# Editing a minibinder against a bacterial PIN domain protein

Our target is a bacterial PIN domain-containing protein.

Here is its sequence: MRVYLDNCCFNRPFDDQSLLSVRLETEAKLGIQEQIKSGRFSLGWSYILDFENNANPFPEKRIEIQRWKDVADLFVNETEEILQKMNELTAIGLKSLDALHVACACSLQCQYFLTVDKGLLKKTKEYPEIKIINPVNFIIEWDTKQ

And here is the minibinder we start from: QVRRRIRELDEEMRRYYEATSEAFQEMYEELRAALAEAGDEDEELDREFEAFLTLLRLRYEEYARAQAA

Computed backbone of the complex, before any changes:
Amino acid sequence: MRVYLDNCCFNRPFDDQSLLSVRLETEAKLGIQEQIKSGRFSLGWSYILDFENNANPFPEKRIEIQRWKDVADLFVNETEEILQKMNELTAIGLKSLDALHVACACSLQCQYFLTVDKGLLKKTKEYPEIKIINPVNFIIEWDTKQ
Amino acid sequence: QVRRRIRELDEEMRRYYEATSEAFQEMYEELRAALAEAGDEDEELDREFEAFLTLLRLRYEEYARAQAA
């Protein structure tokens, strides 16, 4: 089973932790990453993750997130199929960068796309090709189903 | 129902104490205070309660696995 985390999900531990909901998302995401390191889940990676992380002005954040690229088992670069999928996703209302991330995750054949972006979650509630889900909801759903 | 949730929260924290961190202890204290103030029905708080217990159990399972290795 392969998962994809978008940039906002990777960055959650660096966000303001004053809200309980944010801290729960941070801990859920860290727990999922430990499951990836133990081999329970596979991690996909993409050129768009590289693009966004390289634009981060804070070197400690860039370095920490880059370590997860080394853990990923599959990488996708830009293809015509990805760009075609991105165009389809923007037609249903996704912002271009979100659409590229989702298109990459589909190309990697990920079952789950993990994000903390509430707008993206709302727009993709019924999207059939990949499950787009908050990491807190993912751990609850996975724990009950096994 | 609030007192039952607080009792369950306290019991699970004690049960999984070895795997707890400062971050988990802080979340526990905030969740406990919020449960005490909320009365009987708060749907978002219920989700946060369930999420916290799930995360606590998963952290203990990872801890126990690492100790066995």

Every structure we discuss is modelled, and every effect on binding is a computed judgment of that modelled interface, not a measurement.

## Helix 3 and the target's nonpolar surface

Our first mutant carries L55F and R59K, both on the binder's helix 3, and the predicted effect is strongly negative. In the starting design, L55 nestles against the target's L24, E27, A28 and I139, while R59 forms a salt bridge with target E27. The mutant cannot be placed reliably on the target. Perhaps the ring is too bulky, or lysine pairs less well than arginine, but we cannot separate the two. The starting design remains our incumbent, the design we build on.

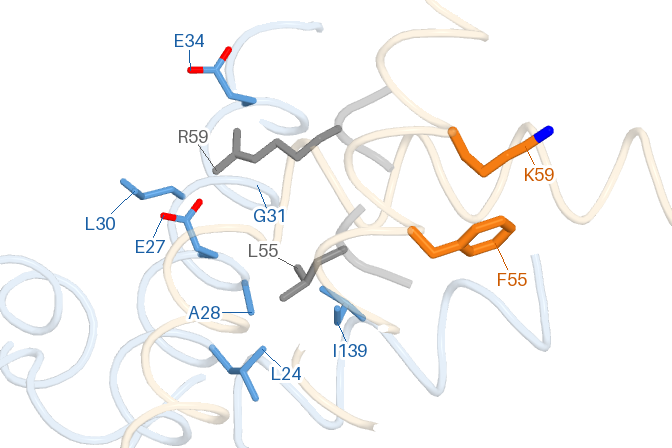
L55F and R59K, overlaid on the earlier pose near target L24, E27, A28 and I139, with old side chains gray, new ones orange and target residues blue. Throughout, dashed lines are the polar contacts of just the one model drawn; the text follows the consensus of the predictions, so the two can differ.

Next, L31V with L55D comes out far behind in the prediction. Binder L31, on helix 2, normally leans on target L20, and valine has less reach. We have no trustworthy bound structure for this mutant, but aspartate at 55 would put a negative charge among nonpolar groups and beside target E27, a plausible cost.

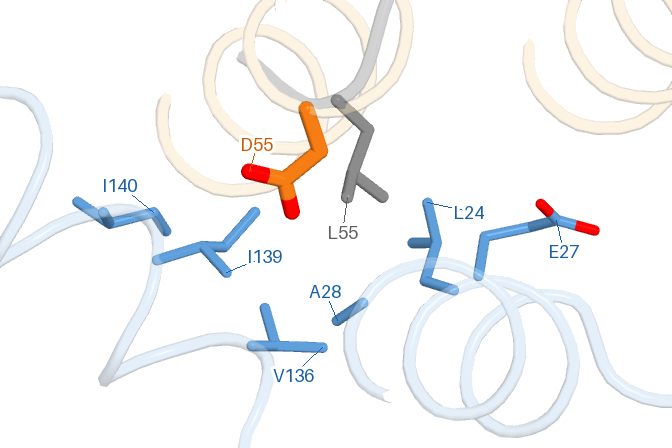
L55D, overlaid on the earlier pose among target L24, E27, A28 and I139.

Now take M27L, E48M, A51K and R57L, together computed to be highly unfavorable. In the incumbent, binder M27 spans target L20, R23, L24 and E27, and binder E48 rests on target L20 and L24. A51 just grazes a nonpolar patch that includes target V136 and I140, and R57 pairs with target D143. The mutant's placement is uncertain, so we can only suspect the lost charge at 57 or the long lysine at 51.

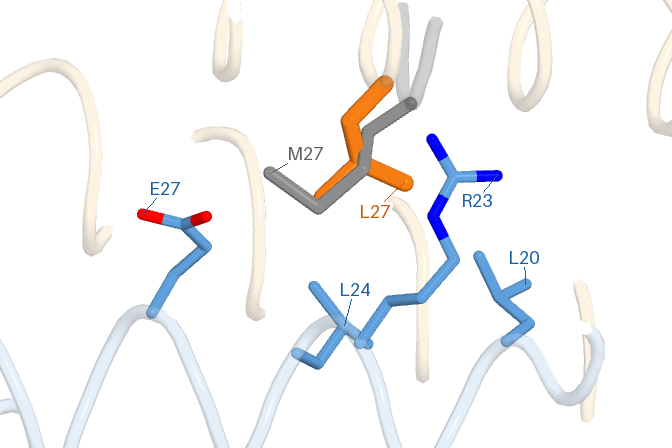
M27L with target L20, R23, L24 and E27.

T54V, alone on helix 3, is predicted to strengthen binding. Threonine and valine both lie against target I139 and D143, and they have nearly the same shape. What changes is a hydroxyl for a methyl, so we infer that the spot beside that isoleucine prefers a nonpolar group. This mutant becomes the incumbent.

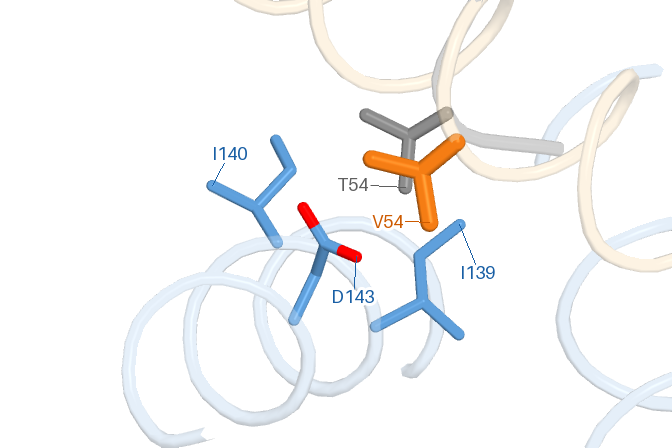
T54V beside target I139, I140 and D143.

One turn along the helix we have L58E, and its predicted effect is sharply negative. Binder L58, which began against target I139, sits against target W142 in the incumbent. With glutamate, no dependable binding arrangement emerges. A carboxylate is probably a poor replacement for leucine on a tryptophan, especially with target D143 nearby.

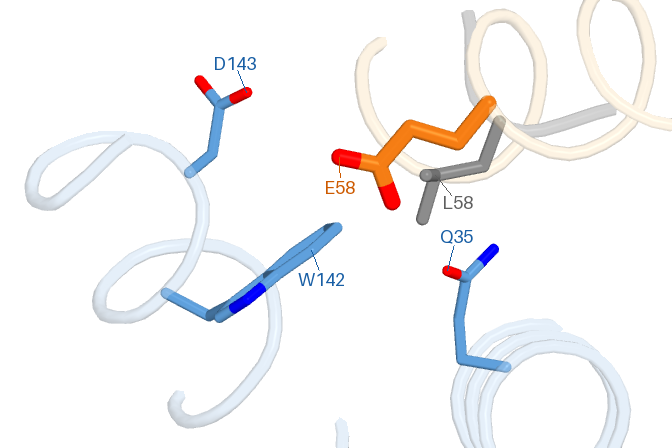
L58E, overlaid on the earlier pose near target Q35, W142 and D143.

The mutant with F24M, L31I, R47K and L58Q is predicted to weaken binding greatly. Beforehand, the binder's F24 lies on target E27, its L31 on target L20 and its L58 on target W142, while its R47 hydrogen-bonds to target N137. Afterward, the model is too unsure for us to read contacts. A polar residue at 58 echoes the previous mutant, though any of these edits could contribute.

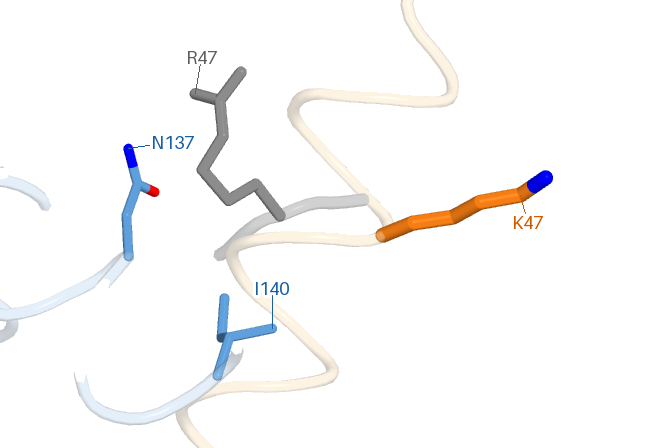
R47K, overlaid on the earlier pose beside target N137 and I140.

## Around target L20 and I140

With R7A, S21T, E48M and V54I, the design comes out ahead in the prediction. Binder positions 7, on helix 1, and 21, in a loop, make no lasting contact before or after. At 48, glutamate touches only target L24 in the incumbent, whereas methionine also reaches target L20 and S21. Isoleucine at 54 keeps target I139 and D143 and adds I140. Broader nonpolar coverage is a reasonable explanation, although no edit is isolated. All four go forward.

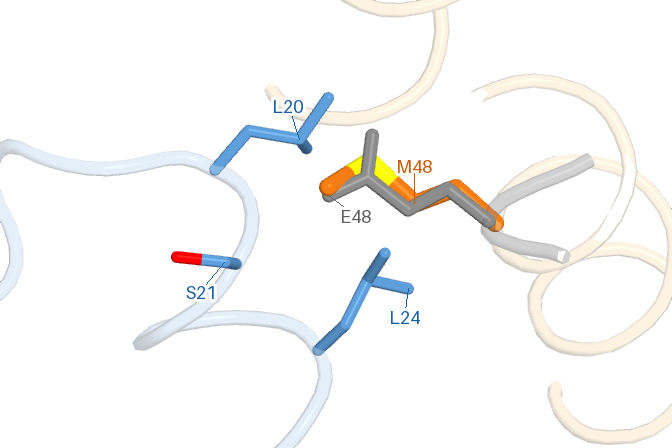
E48M with target L20, S21 and L24.

We then combine E26L, E30N, E50K and L55V, and the result is computed to be very unfavorable. Binder position 26 still only brushes target R23, and 50 still rests on target I140. But N30 gives up the salt bridge to target R23, and V55, while keeping target E27 and A28, no longer reaches I139. Either loss could matter: asparagine has no charge to offer, and valine is a carbon shorter than leucine.

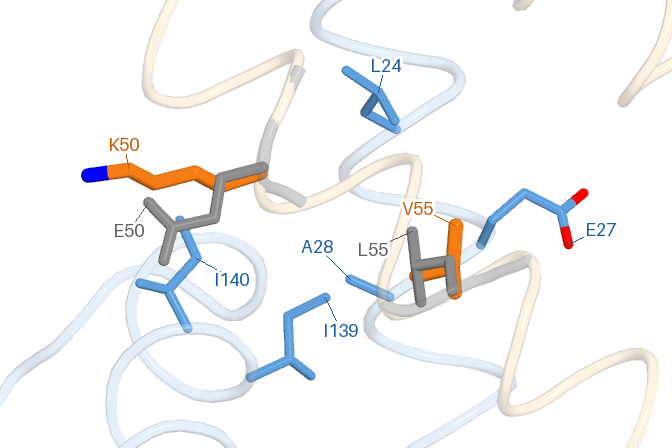
L55V and E50K with target L24, E27, A28, I139 and I140.

A23K, E30Y, I54N and L58H put the next mutant far behind in the prediction. In the incumbent, binder A23 and L58 only skim target E27 and Q35, respectively. E30 supplies the salt bridge to target R23, and I54 covers target I139, I140 and D143. No convincing complex is predicted for the mutant. Removing the acid and setting a polar amide against isoleucines are both plausible causes.

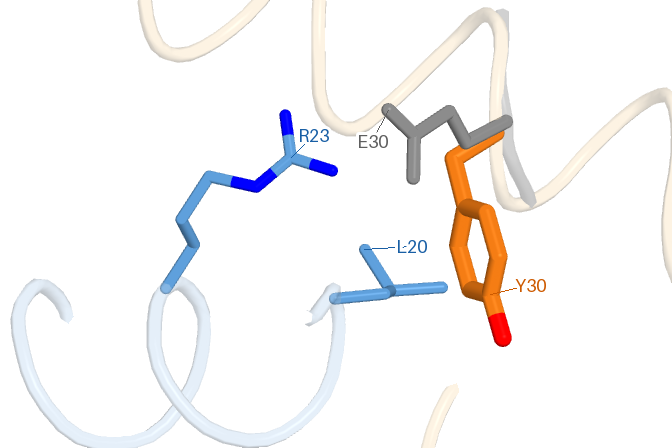
E30Y, overlaid on the earlier pose near target L20 and R23.

For T20V with E50K, the predicted effect is positive. Binder position 20 is in a loop and has no persistent contact as either residue. At 50, on helix 3, glutamate rests on target I140, while lysine hardly meets it. The contacts do not explain this gain. Both edits join the incumbent, and notice that we have already met E50K in a losing group: a group's result need not apply to each member.

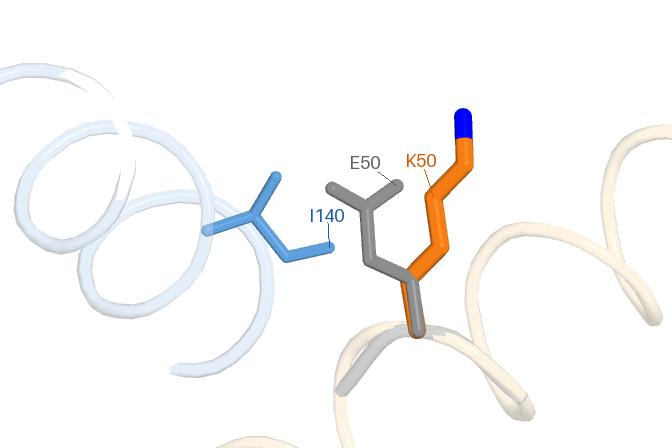
E50K beside target I140.

## The polar rim and helix 2

Together, E30D, R47F, E62Q and R65L leave predicted binding about where it is. The shorter D30 still pairs with target R23. F47 stays on target V136 and N137 and picks up I140, but loses arginine's hydrogen bond to N137, and binder A51 comes away from I140. Q62 removes a like charge beside target E34 and hydrogen-bonds to the backbone of target G31, while L65 drops a faint contact with target Q35. Gains and losses may cancel, and we keep the incumbent.

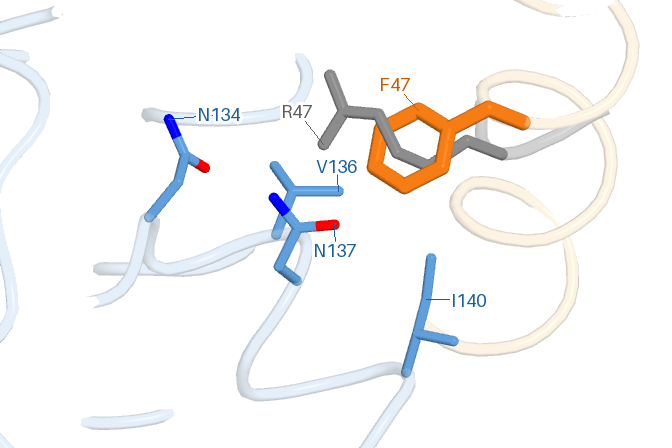
R47F with target N134, V136, N137 and I140.

F24M paired with I54V is predicted to weaken binding. The ring of binder F24, on helix 2, lies against target E27, and methionine does not maintain that contact. Valine at 54 retains target I139 and D143 but lets go of I140. Each edit gives up some packing, and this mutant alone cannot tell us which matters more.

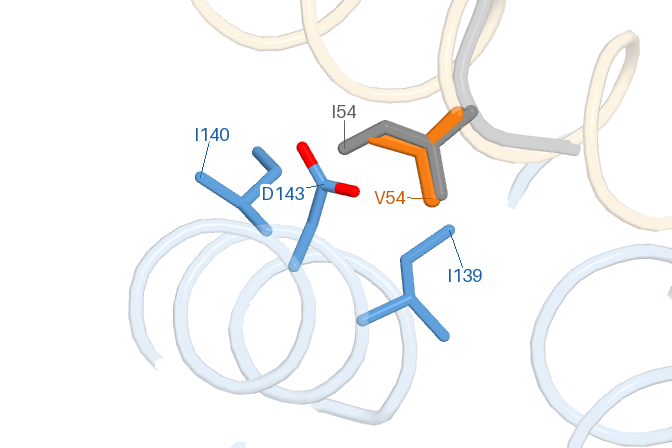
I54V beside target I139, I140 and D143.

The single edit M27A is computed to be unfavorable. From helix 2, methionine stretches across target L20, R23, L24 and E27, whereas alanine only just reaches L20 and R23. Here the cost belongs to one position, and the natural inference is that a long, flexible side chain fills space that a methyl group leaves empty.

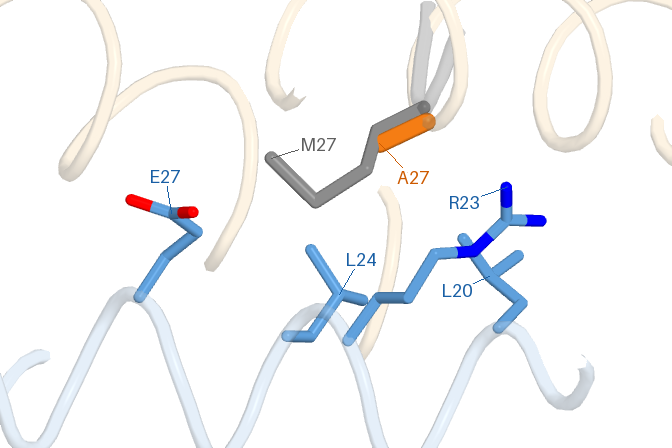
M27A with target L20, R23, L24 and E27.

R47K on its own comes out roughly level in the prediction. Lysine preserves the hydrogen bond to target N137 and trades arginine's packing against target V136 and N137 for contact with I140. Either long, basic residue seems to serve, which suggests that R47K was not the main trouble in its earlier group. The incumbent keeps its arginine.

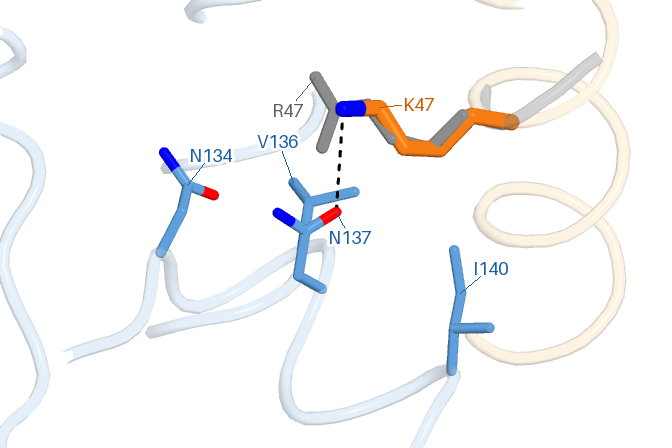
R47K with target N134, V136, N137 and I140.

## Facing target I139, I140 and D143

Consider E26W, M48S, I54M and E62R, whose predicted effect is heavily negative. W26 goes from glutamate's light touch on target R23 to lying across target S18, L19, L20 and R23. R62 turns a like-charge encounter with target E34 into a salt bridge, and M54 keeps isoleucine's partners. Against that, S48 abandons target L20 and S21 and scarcely meets L24, and the salt bridges from binder E30 to target R23 and from binder R57 to target D143 disappear. The new contacts apparently fail to repay those losses.

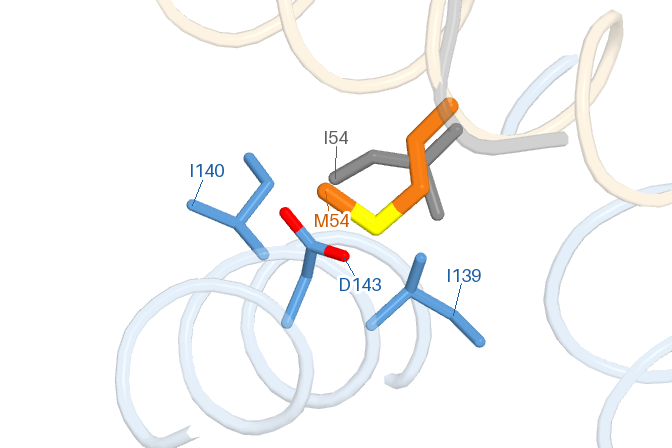
I54M beside target I139, I140 and D143.

E22P with I54V is computed to be about neutral, so the incumbent stands. Binder position 22, at the start of helix 2, has no stable contact either way, and a helix's first turn often tolerates proline. V54 again loses target I140. Unless proline is compensating, valine and isoleucine are nearly interchangeable here, which points to F24M as the likelier cost in the earlier pair.

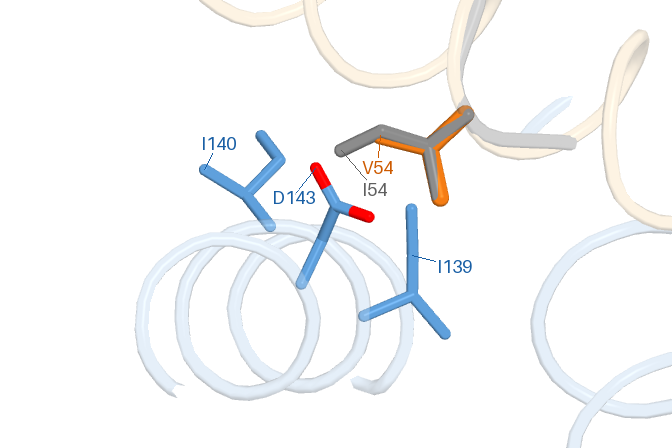
I54V with target I139, I140 and D143.

A51F, on helix 3, is predicted to weaken binding by a wide margin. The incumbent's alanine sits against target I140, while phenylalanine touches target L24, E27, A28, V136, I139 and I140. But look at helix 2: binder F24 loses target E27, and binder M27 loses target L24 and E27. The ring probably acts as a wedge, making its own contacts while lifting the neighboring helix away. We keep alanine.

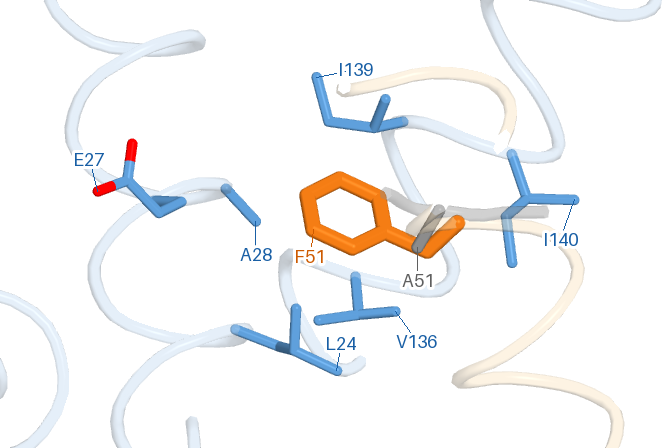
A51F among target L24, E27, A28, V136, I139 and I140.

## The whole interface

Our best design carries R7A, T20V, S21T, E48M, E50K and T54I, the last reached by way of valine. It comes out far ahead of the start in the prediction, and its interface is modelled with confidence.

Here is its sequence: QVRRRIAELDEEMRRYYEAVTEAFQEMYEELRAALAEAGDEDEELDRMFKAFLILLRLRYEEYARAQAA

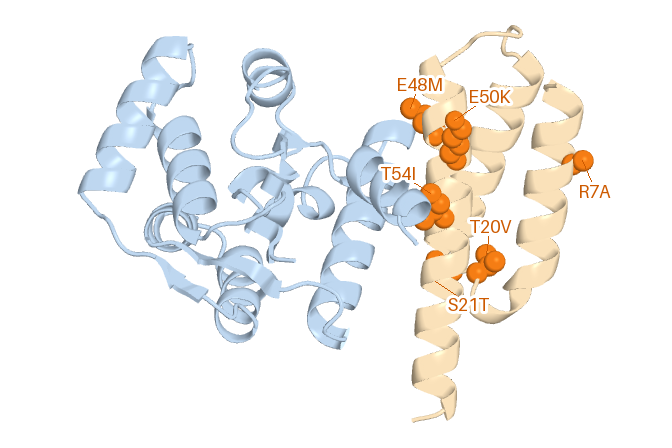
The final complex, with the target pale blue, the binder pale orange and side chains that differ from the start as orange spheres.

So what does this target want? The predictions favor a largely nonpolar face built from binder helices 2 and 3. M27, L31, M48 and F52 cover the patch around target L20 and L24, with the most direct evidence for a long side chain at 27, and an aromatic ring at binder 24 appears useful against target E27. Leucine at 55 links target A28 and I139. Position 54 favors valine or isoleucine, and 51 does best as a small alanine.

Around that core, the favored models keep an acid at binder 30 for target R23 and an arginine at 57 for target D143, although neither is tested alone. Position 47 accepts arginine or lysine beside target N137.

The predictions argue against bulk at 51, an acid at 58 and trimming 27 to alanine. Less directly, they discourage replacing L55 or putting small polar residues at 48 and 54. And they favor added contact only where the contacts that already hold both helices to the target survive.